Changing a nanobody against a pentapeptide repeat protein

The target is a pentapeptide repeats family protein from Streptomycetaceae.

Target sequence: MDRQQGHPRRLPRLQADGRHAEDVTLDDVLFENCKLDYSTFTRVRTVGPLIFSQCFLRETTFDAADLSTAAFEGCDLRLAEFGGGTYRHLDLRGNDLSQLRGLASLKQVIIDHGQTPQLAEALAAELDVTYGEDLDDK

Starting nanobody, numbered sequentially along the chain: QVQLVESGGGLVQPGGRLRLSCAASGFTSGIKMMQWYRQSPGTERELVAAIWLIWGDTDYGDSVKGRFTISRDNAKTTVYLEMNSLKPEDTATYYCSALGRFTQYWGRGTQVTVSS

The two are predicted to dock like this:
């Protein structure tokens, strides 16, 4: 039994498949070691703690959400997207943010200072920048 | 690790006012937000007010907007709930809560009773 399976300690009323949440309020919810790749969280609102710890969230979408009391720690956030919502005070410390999407939505989030280059890398990808090195023929 | 002590509860007439205090002690440097919740017998605990300690943003439950005000001292270790225009429906045990990154701490509560 490895870390591939995890379950919330207080599971709110979600859609039955567990990968799609819509129009729900989450209060005191922990996702630990959960495989949530390609999941969607639409118009999800936090009231108390919402914690994603050691979760796989590749290409997961948070749309029109309020994650102000949420924290992500040790998660795979490659190509995860935050859009159309309120993410003020969302705690993103302890994650690799270099492939995050929807950076314009991430106002007033909490990161470590050392994560700043990761956000710059994510922004460069989001803007489809061209690196001059890729244009050189030697 | 964090201890929360509420005070200021009591008996008050409808239309009256009270000021609750919550003093935080212990290892408080990681606390992001402090909150007031309330609970009446037979009901679920409900959020009354919240204040984010870094930016000072506040939020309120719908039933108390315009009547209650949350605030904090300059040291950010004590929060207050100013309760005005109190109604019998505000009768409850009021709990202070502090939210860190991974942990939510709770006080023991203080009773507020609004009755003629």
């Amino acid at each position: 039994m490895d870390r591939q399976q995890g379950h919330p300690r207080r599971l709110p009323r979600l859609q039955a498949d567990g990968r799609h949440a819509e129009d729900v309020t989450l209060d005191d919810v922990l996702f630990e070691n959960c495989k949530l790749d390609y999941s969607t969280f639409t118009r999800v609102r936090t009231v108390g703690p919402l914690i994603f710890s050691q979760c796989f969230l590749r290409e997961t979408t948070f749309d029109a959400a309020d994650l102000s009391t949420a924290a992500f720690e040790g998660c795979d956030l490659r190509l995860a997207e935050f859009g159309g919502g309120t993410y003020r005070h969302l705690d993103l410390r302890g994650n690799d943010l270099s492939q995050l999407r929807g950076l314009a939505s991430l106002k007033q989030v909490i990161i470590d200072h050392g994560q700043t280059p990761q956000l710059a890398e994510a922004l460069a990808a989001e803007l489809d920048v061209t690196y001059g090195e890729d244009l050189d023929d030697k | 690790q964090v201890q929360l002590v509420e005070s200021g509860g009591g008996l008050v007439q409808p239309g009256g006012r009270l000021r609750l205090s919550c003093a935080a002690s212990g290892f408080t440097s990681g606390i992001k937000m402090m909150q007031w919740y309330r609970q009446s017998p037979g009901t679920e605990r409900e959020l009354v007010a919240a204040i984010w300690l870094i930016w000072g943003d506040t939020d309120y439950g719908d039933s108390v907007k315009g009547r209650f005000t949350i605030s904090r001292d300059n040291a950010k270790t004590t929060v207050y709930l100013e309760m005005n225009s109190l109604k019998p429906e505000d009768t409850a045990t009021y709990y202070c809560s502090a939210l860190g990154r991974f942990t939510q701490y709770w006080g023991r509560g203080t009773q507020v009773t609004v009755s003629s």

All structures and binding changes here are computed predictions, not measurements.

The first candidate is R101A, in the binder's CDR3. Arg101 forms a salt bridge with the target's Asp91 and hydrogen bonds to the backbone of Phe72 and Arg93, despite lying near Arg93's like charge. The predicted effect on affinity is detrimental. The model finds no reliable pose, probably because alanine is too short to reach these partners. The starting design remains the baseline, the best design so far.

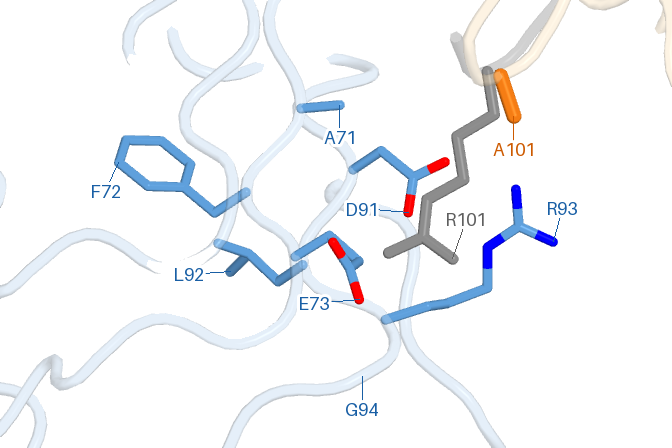
R101A overlaid on the baseline pose near target Phe72, Asp91 and Arg93, with the old side chain gray, the new one orange and target residues blue. Each close-up shows one of several predicted models, with close polar atoms joined by dashes; a bond that most other predictions lack is treated as absent in the text.

Next is D57A, in CDR2, where Asp57 pairs with the target's Arg88 and hydrogen bonds to and rests against His89. Built into the baseline, the mutation is predicted to loosen binding. Docking becomes uncertain, plausibly because a methyl group offers neither the charge nor the hydrogen bond.

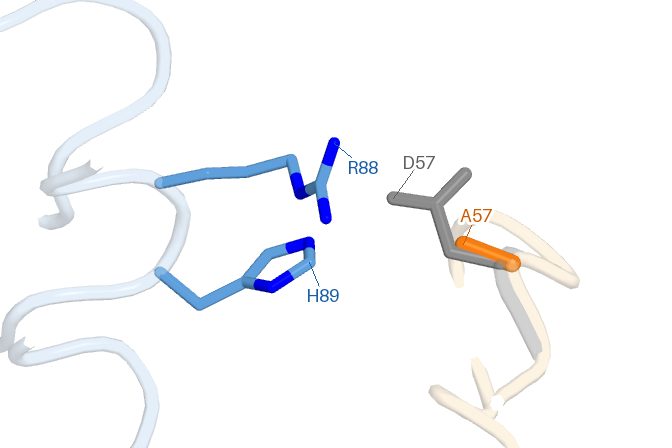
D57A overlaid on the baseline pose near target Arg88 and His89.

R101Y+F102I changes two CDR3 neighbors: Arg101, the partner of target Asp91, and Phe102, which lies against Ile51 and Glu73 on the target's strands. There is reason to expect weaker binding. No dependable pose emerges, and this candidate alone cannot tell us which mutation is responsible.

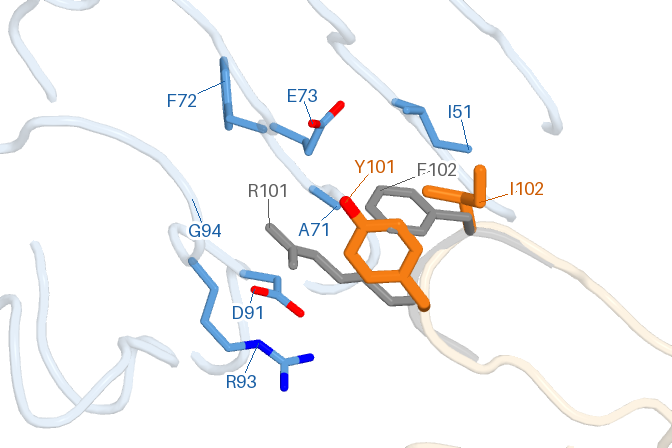
R101Y+F102I overlaid on the baseline pose near target Ile51, Glu73, Asp91 and Arg93.

L99W enlarges a CDR3 leucine that sits against the target's Pro49 and Thr69. Its computed effect on affinity is unfavorable. The model cannot place the binder with confidence; perhaps the broad indole fits these loops less well than leucine does.

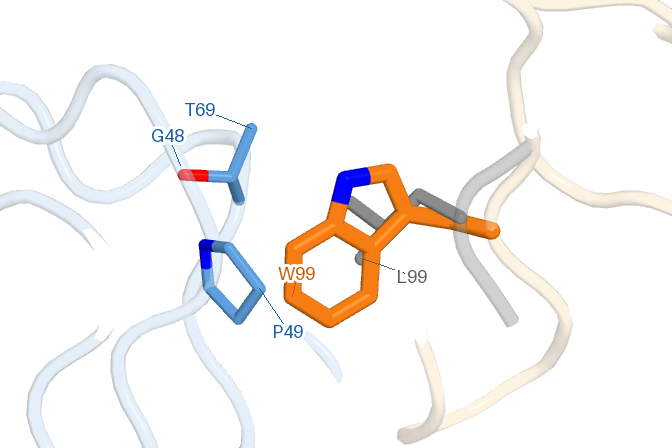
L99W overlaid on the baseline pose near target Gly48, Pro49 and Thr69.

R101Y now appears alone, replacing the arginine that contacts target Phe72, Asp91 and Arg93. On the baseline, it loosens predicted binding. The pose is again uncertain, so the tyrosine is enough to cause trouble without F102I. A rigid ring may suit this polar site less well than a slender, flexible chain.

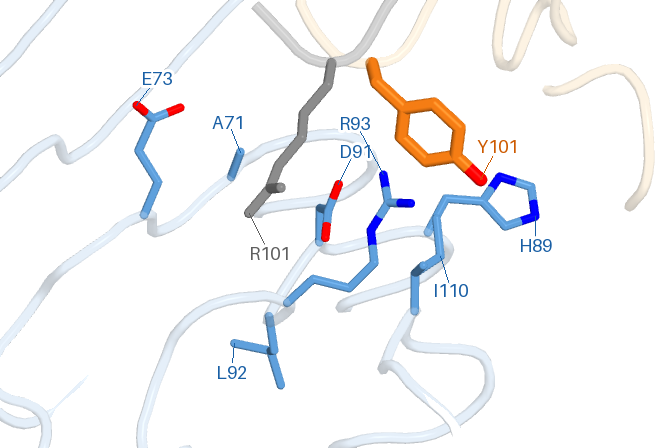
R101Y near target Glu73, Asp91 and Arg93.

R101E reverses the charge of the same arginine, opposite target Asp91. We can expect it to make binding weaker. No convincing pose results. Although glutamate might attract the target's Arg93, repulsion from Asp91 likely outweighs that.

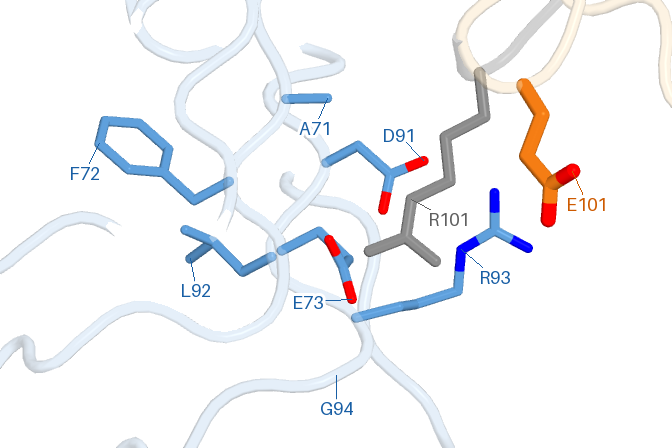
R101E overlaid on the baseline pose near target Glu73, Asp91 and Arg93.

F102G removes the ring that covers target Ile51 and Glu73. The modelled effect on affinity is harmful. The binder has no well-defined placement, which would fit a loss of nonpolar packing, a more flexible CDR3, or both.

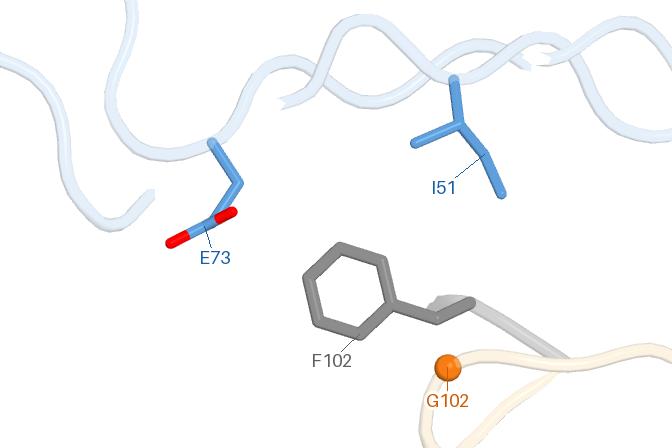
F102G overlaid on the baseline pose near target Ile51 and Glu73.

Q35G removes a CDR1 side chain that only grazes the target's Val47. Introduced into the baseline, it is predicted to tighten binding. Gly35 makes no lasting contact, but the pose shifts and the binder's Lys32 gains a hydrogen bond to the backbone of target His89. The benefit seems indirect, perhaps from giving the binder room to settle. Q35G joins the baseline.

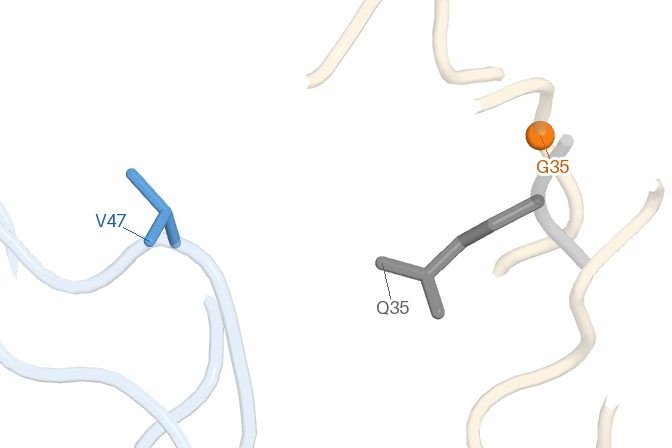
Q35G near target Val47.

R101K+F102S replaces both the arginine paired with target Asp91 and the phenylalanine over Ile51 and Glu73. There is reason to expect much weaker binding. The model settles on no trustworthy pose. Lysine keeps the charge but has fewer hydrogen-bond donors, and serine gives up the ring, so either could contribute.

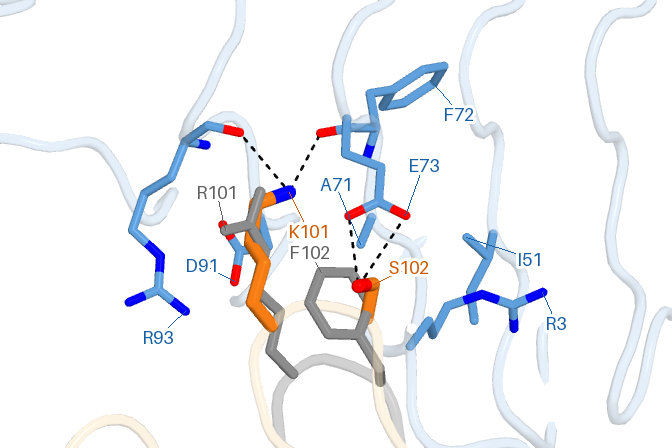
R101K+F102S near target Ile51, Glu73, Asp91 and Arg93.

K32N+D57G spans CDR1 and CDR2. In this baseline, Lys32 bonds to the backbone of target His89 and touches Ile110, while Asp57 engages Arg88 and His89. The predicted effect on affinity is detrimental, and the pose is left in doubt. Losing the aspartate may be enough, as D57A suggests, but the asparagine's share is unknown.

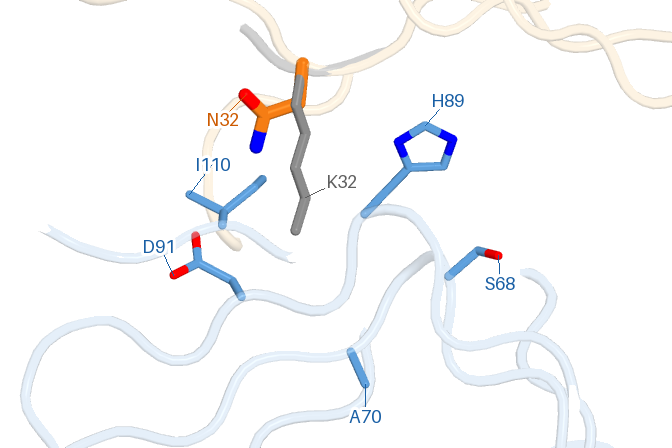
K32N overlaid on the baseline pose near target His89, Asp91 and Ile110.

M33R changes a CDR1 methionine that touched target Thr69 at the start but has no consistent contact in the current baseline. The mutation tightens modelled binding. Arg33 hydrogen bonds to the backbone of target Val47, and the pose shifts. The binder's Lys32 trades its His89 bond for a salt bridge with Asp91, and its Trp55 leaves Gln108 for His89 and Ile110. A long hydrogen-bond donor probably puts an idle position to use, though the rearrangement may matter too. M33R is carried forward.

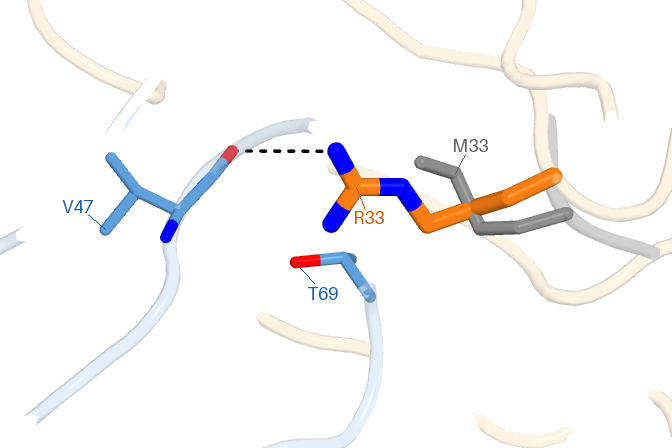
M33R near target Val47 and Thr69.

L99I swaps the leucine against target Pro49 and Thr69 for its isomer. Binding is expected to be weaker. Ile99 keeps Pro49 but loses Thr69, and the binder's Trp55 loses Ile110. Since the two side chains are the same size, the position of the branch likely matters.

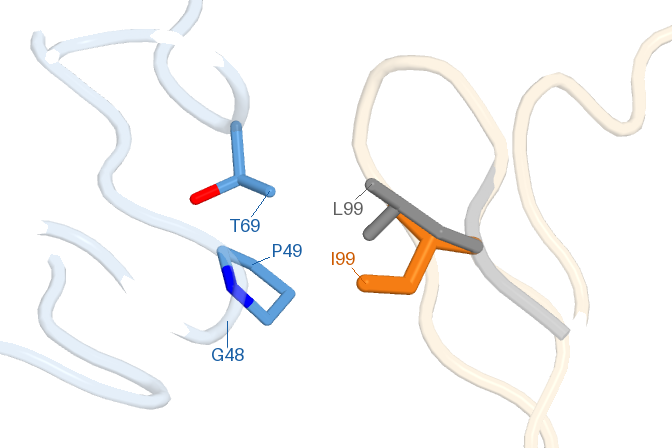
L99I near target Pro49 and Thr69.

L99W returns, now alongside Gly35 and Arg33, with Leu99 still touching target Pro49 and Thr69. The computed effect on affinity is unfavorable. This time there is a pose to inspect: Trp99 holds Pro49 but not Thr69, and the binder's framework Tyr37 loses a hydrogen bond to the target's Val47 backbone. The extra bulk appears to disturb the fit.

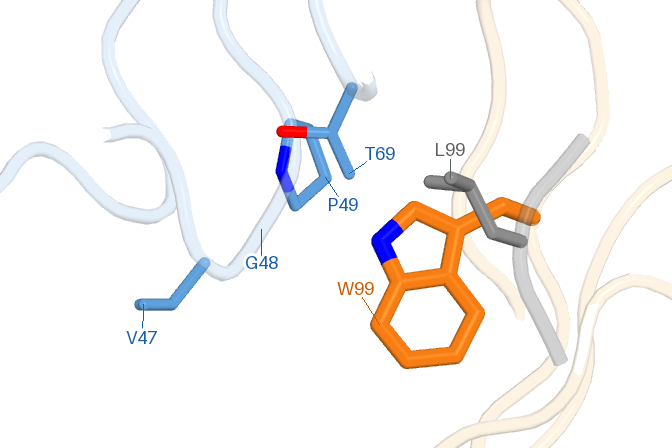
L99W near target Val47, Pro49 and Thr69.

W55D+R101Q changes CDR2's Trp55, which rests on target His89 and Ile110, and CDR3's Arg101, with its Asp91 salt bridge and backbone hydrogen bonds. Engineered into the baseline, the pair is predicted to tighten binding. Asp55 hydrogen bonds to His89, while the binder's Asp57 loses its own bond to that residue. Gln101 gives up the salt bridge and backbone bonds but still lies against Asp91 and Arg93. As the pose shifts, the binder's Tyr37 leaves the Val47 backbone to bond with and pack against Asp27, and its Phe102 adds contact with Phe72.

Glutamine may keep a useful reach while easing repulsion from target Arg93, and aspartate may suit the edge of His89. Neither is tested alone, so the credit belongs to the pair, and both enter the baseline.

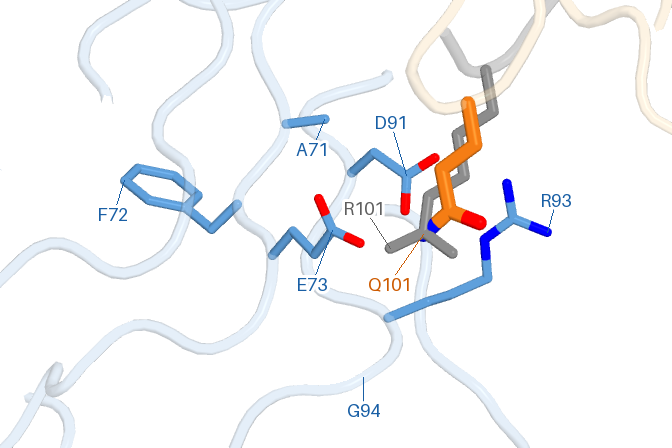
R101Q near target Phe72, Asp91 and Arg93.

L99F puts a ring in place of the leucine against target Pro49 and Thr69. There is reason to expect weaker binding. Phe99 keeps both contacts and adds Ile51, and the binder's Arg33 gains Thr69, but its Gln101 loses Asp91. The contacts do not clearly explain the result, though it fits a preference for leucine's shape.

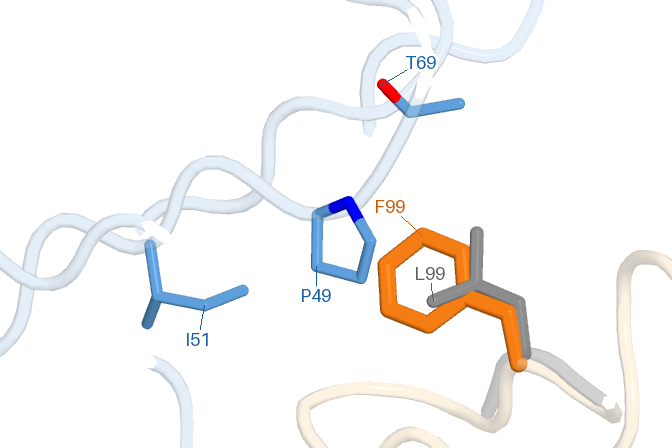
L99F near target Pro49, Ile51 and Thr69.

The best design overall carries M33R+Q35G+W55D+R101Q. It is predicted to bind far better than the start, with a confidently modelled interface.

Final sequence: QVQLVESGGGLVQPGGRLRLSCAASGFTSGIKRMGWYRQSPGTERELVAAIWLIDGDTDYGDSVKGRFTISRDNAKTTVYLEMNSLKPEDTATYYCSALGQFTQYWGRGTQVTVSS

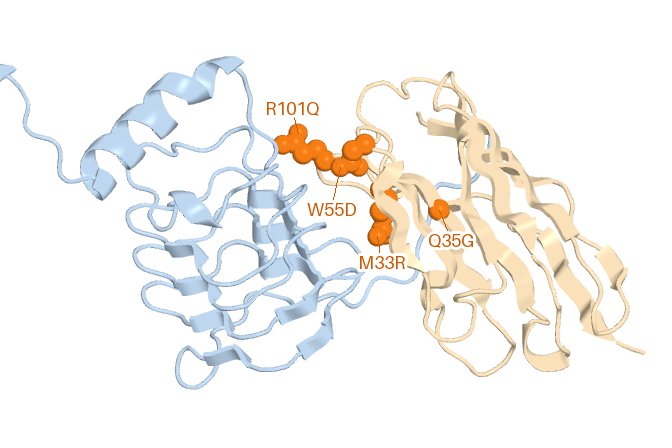
The whole final complex, with the target pale blue, the binder pale orange and side chains that differ from the start as orange spheres.

For this target, the predictions favor nonpolar packing from CDR3. Leucine at binder position 99 fits target Pro49 and Thr69 better than isoleucine, phenylalanine or tryptophan. Phenylalanine at 102 covers the strand residues Ile51, Ala71, Phe72 and Glu73, and every candidate replacing it fares worse in the model. The binder's Trp52, against Ser68, Thr69 and His89, and Gln104, against Pro49, also contribute contacts but are never varied.

Around that packing, the predictions favor well-placed polar groups: binder Asp57 facing target Arg88, Lys32 facing Asp91, Arg33 reaching the Val47 backbone, and Tyr37 meeting Asp27, although Tyr37 is untested and Lys32 is never changed alone. Glycine is preferred to glutamine at 35. Position 101 seems to need a long, flexible polar side chain beside target Asp91 and Arg93, but not necessarily a positive one, since glutamine serves when paired with Asp55 at target His89. The model argues against alanine, tyrosine or glutamate at 101, against removing the carboxylate at 57, and against adding bulk at 99 merely to make more contacts.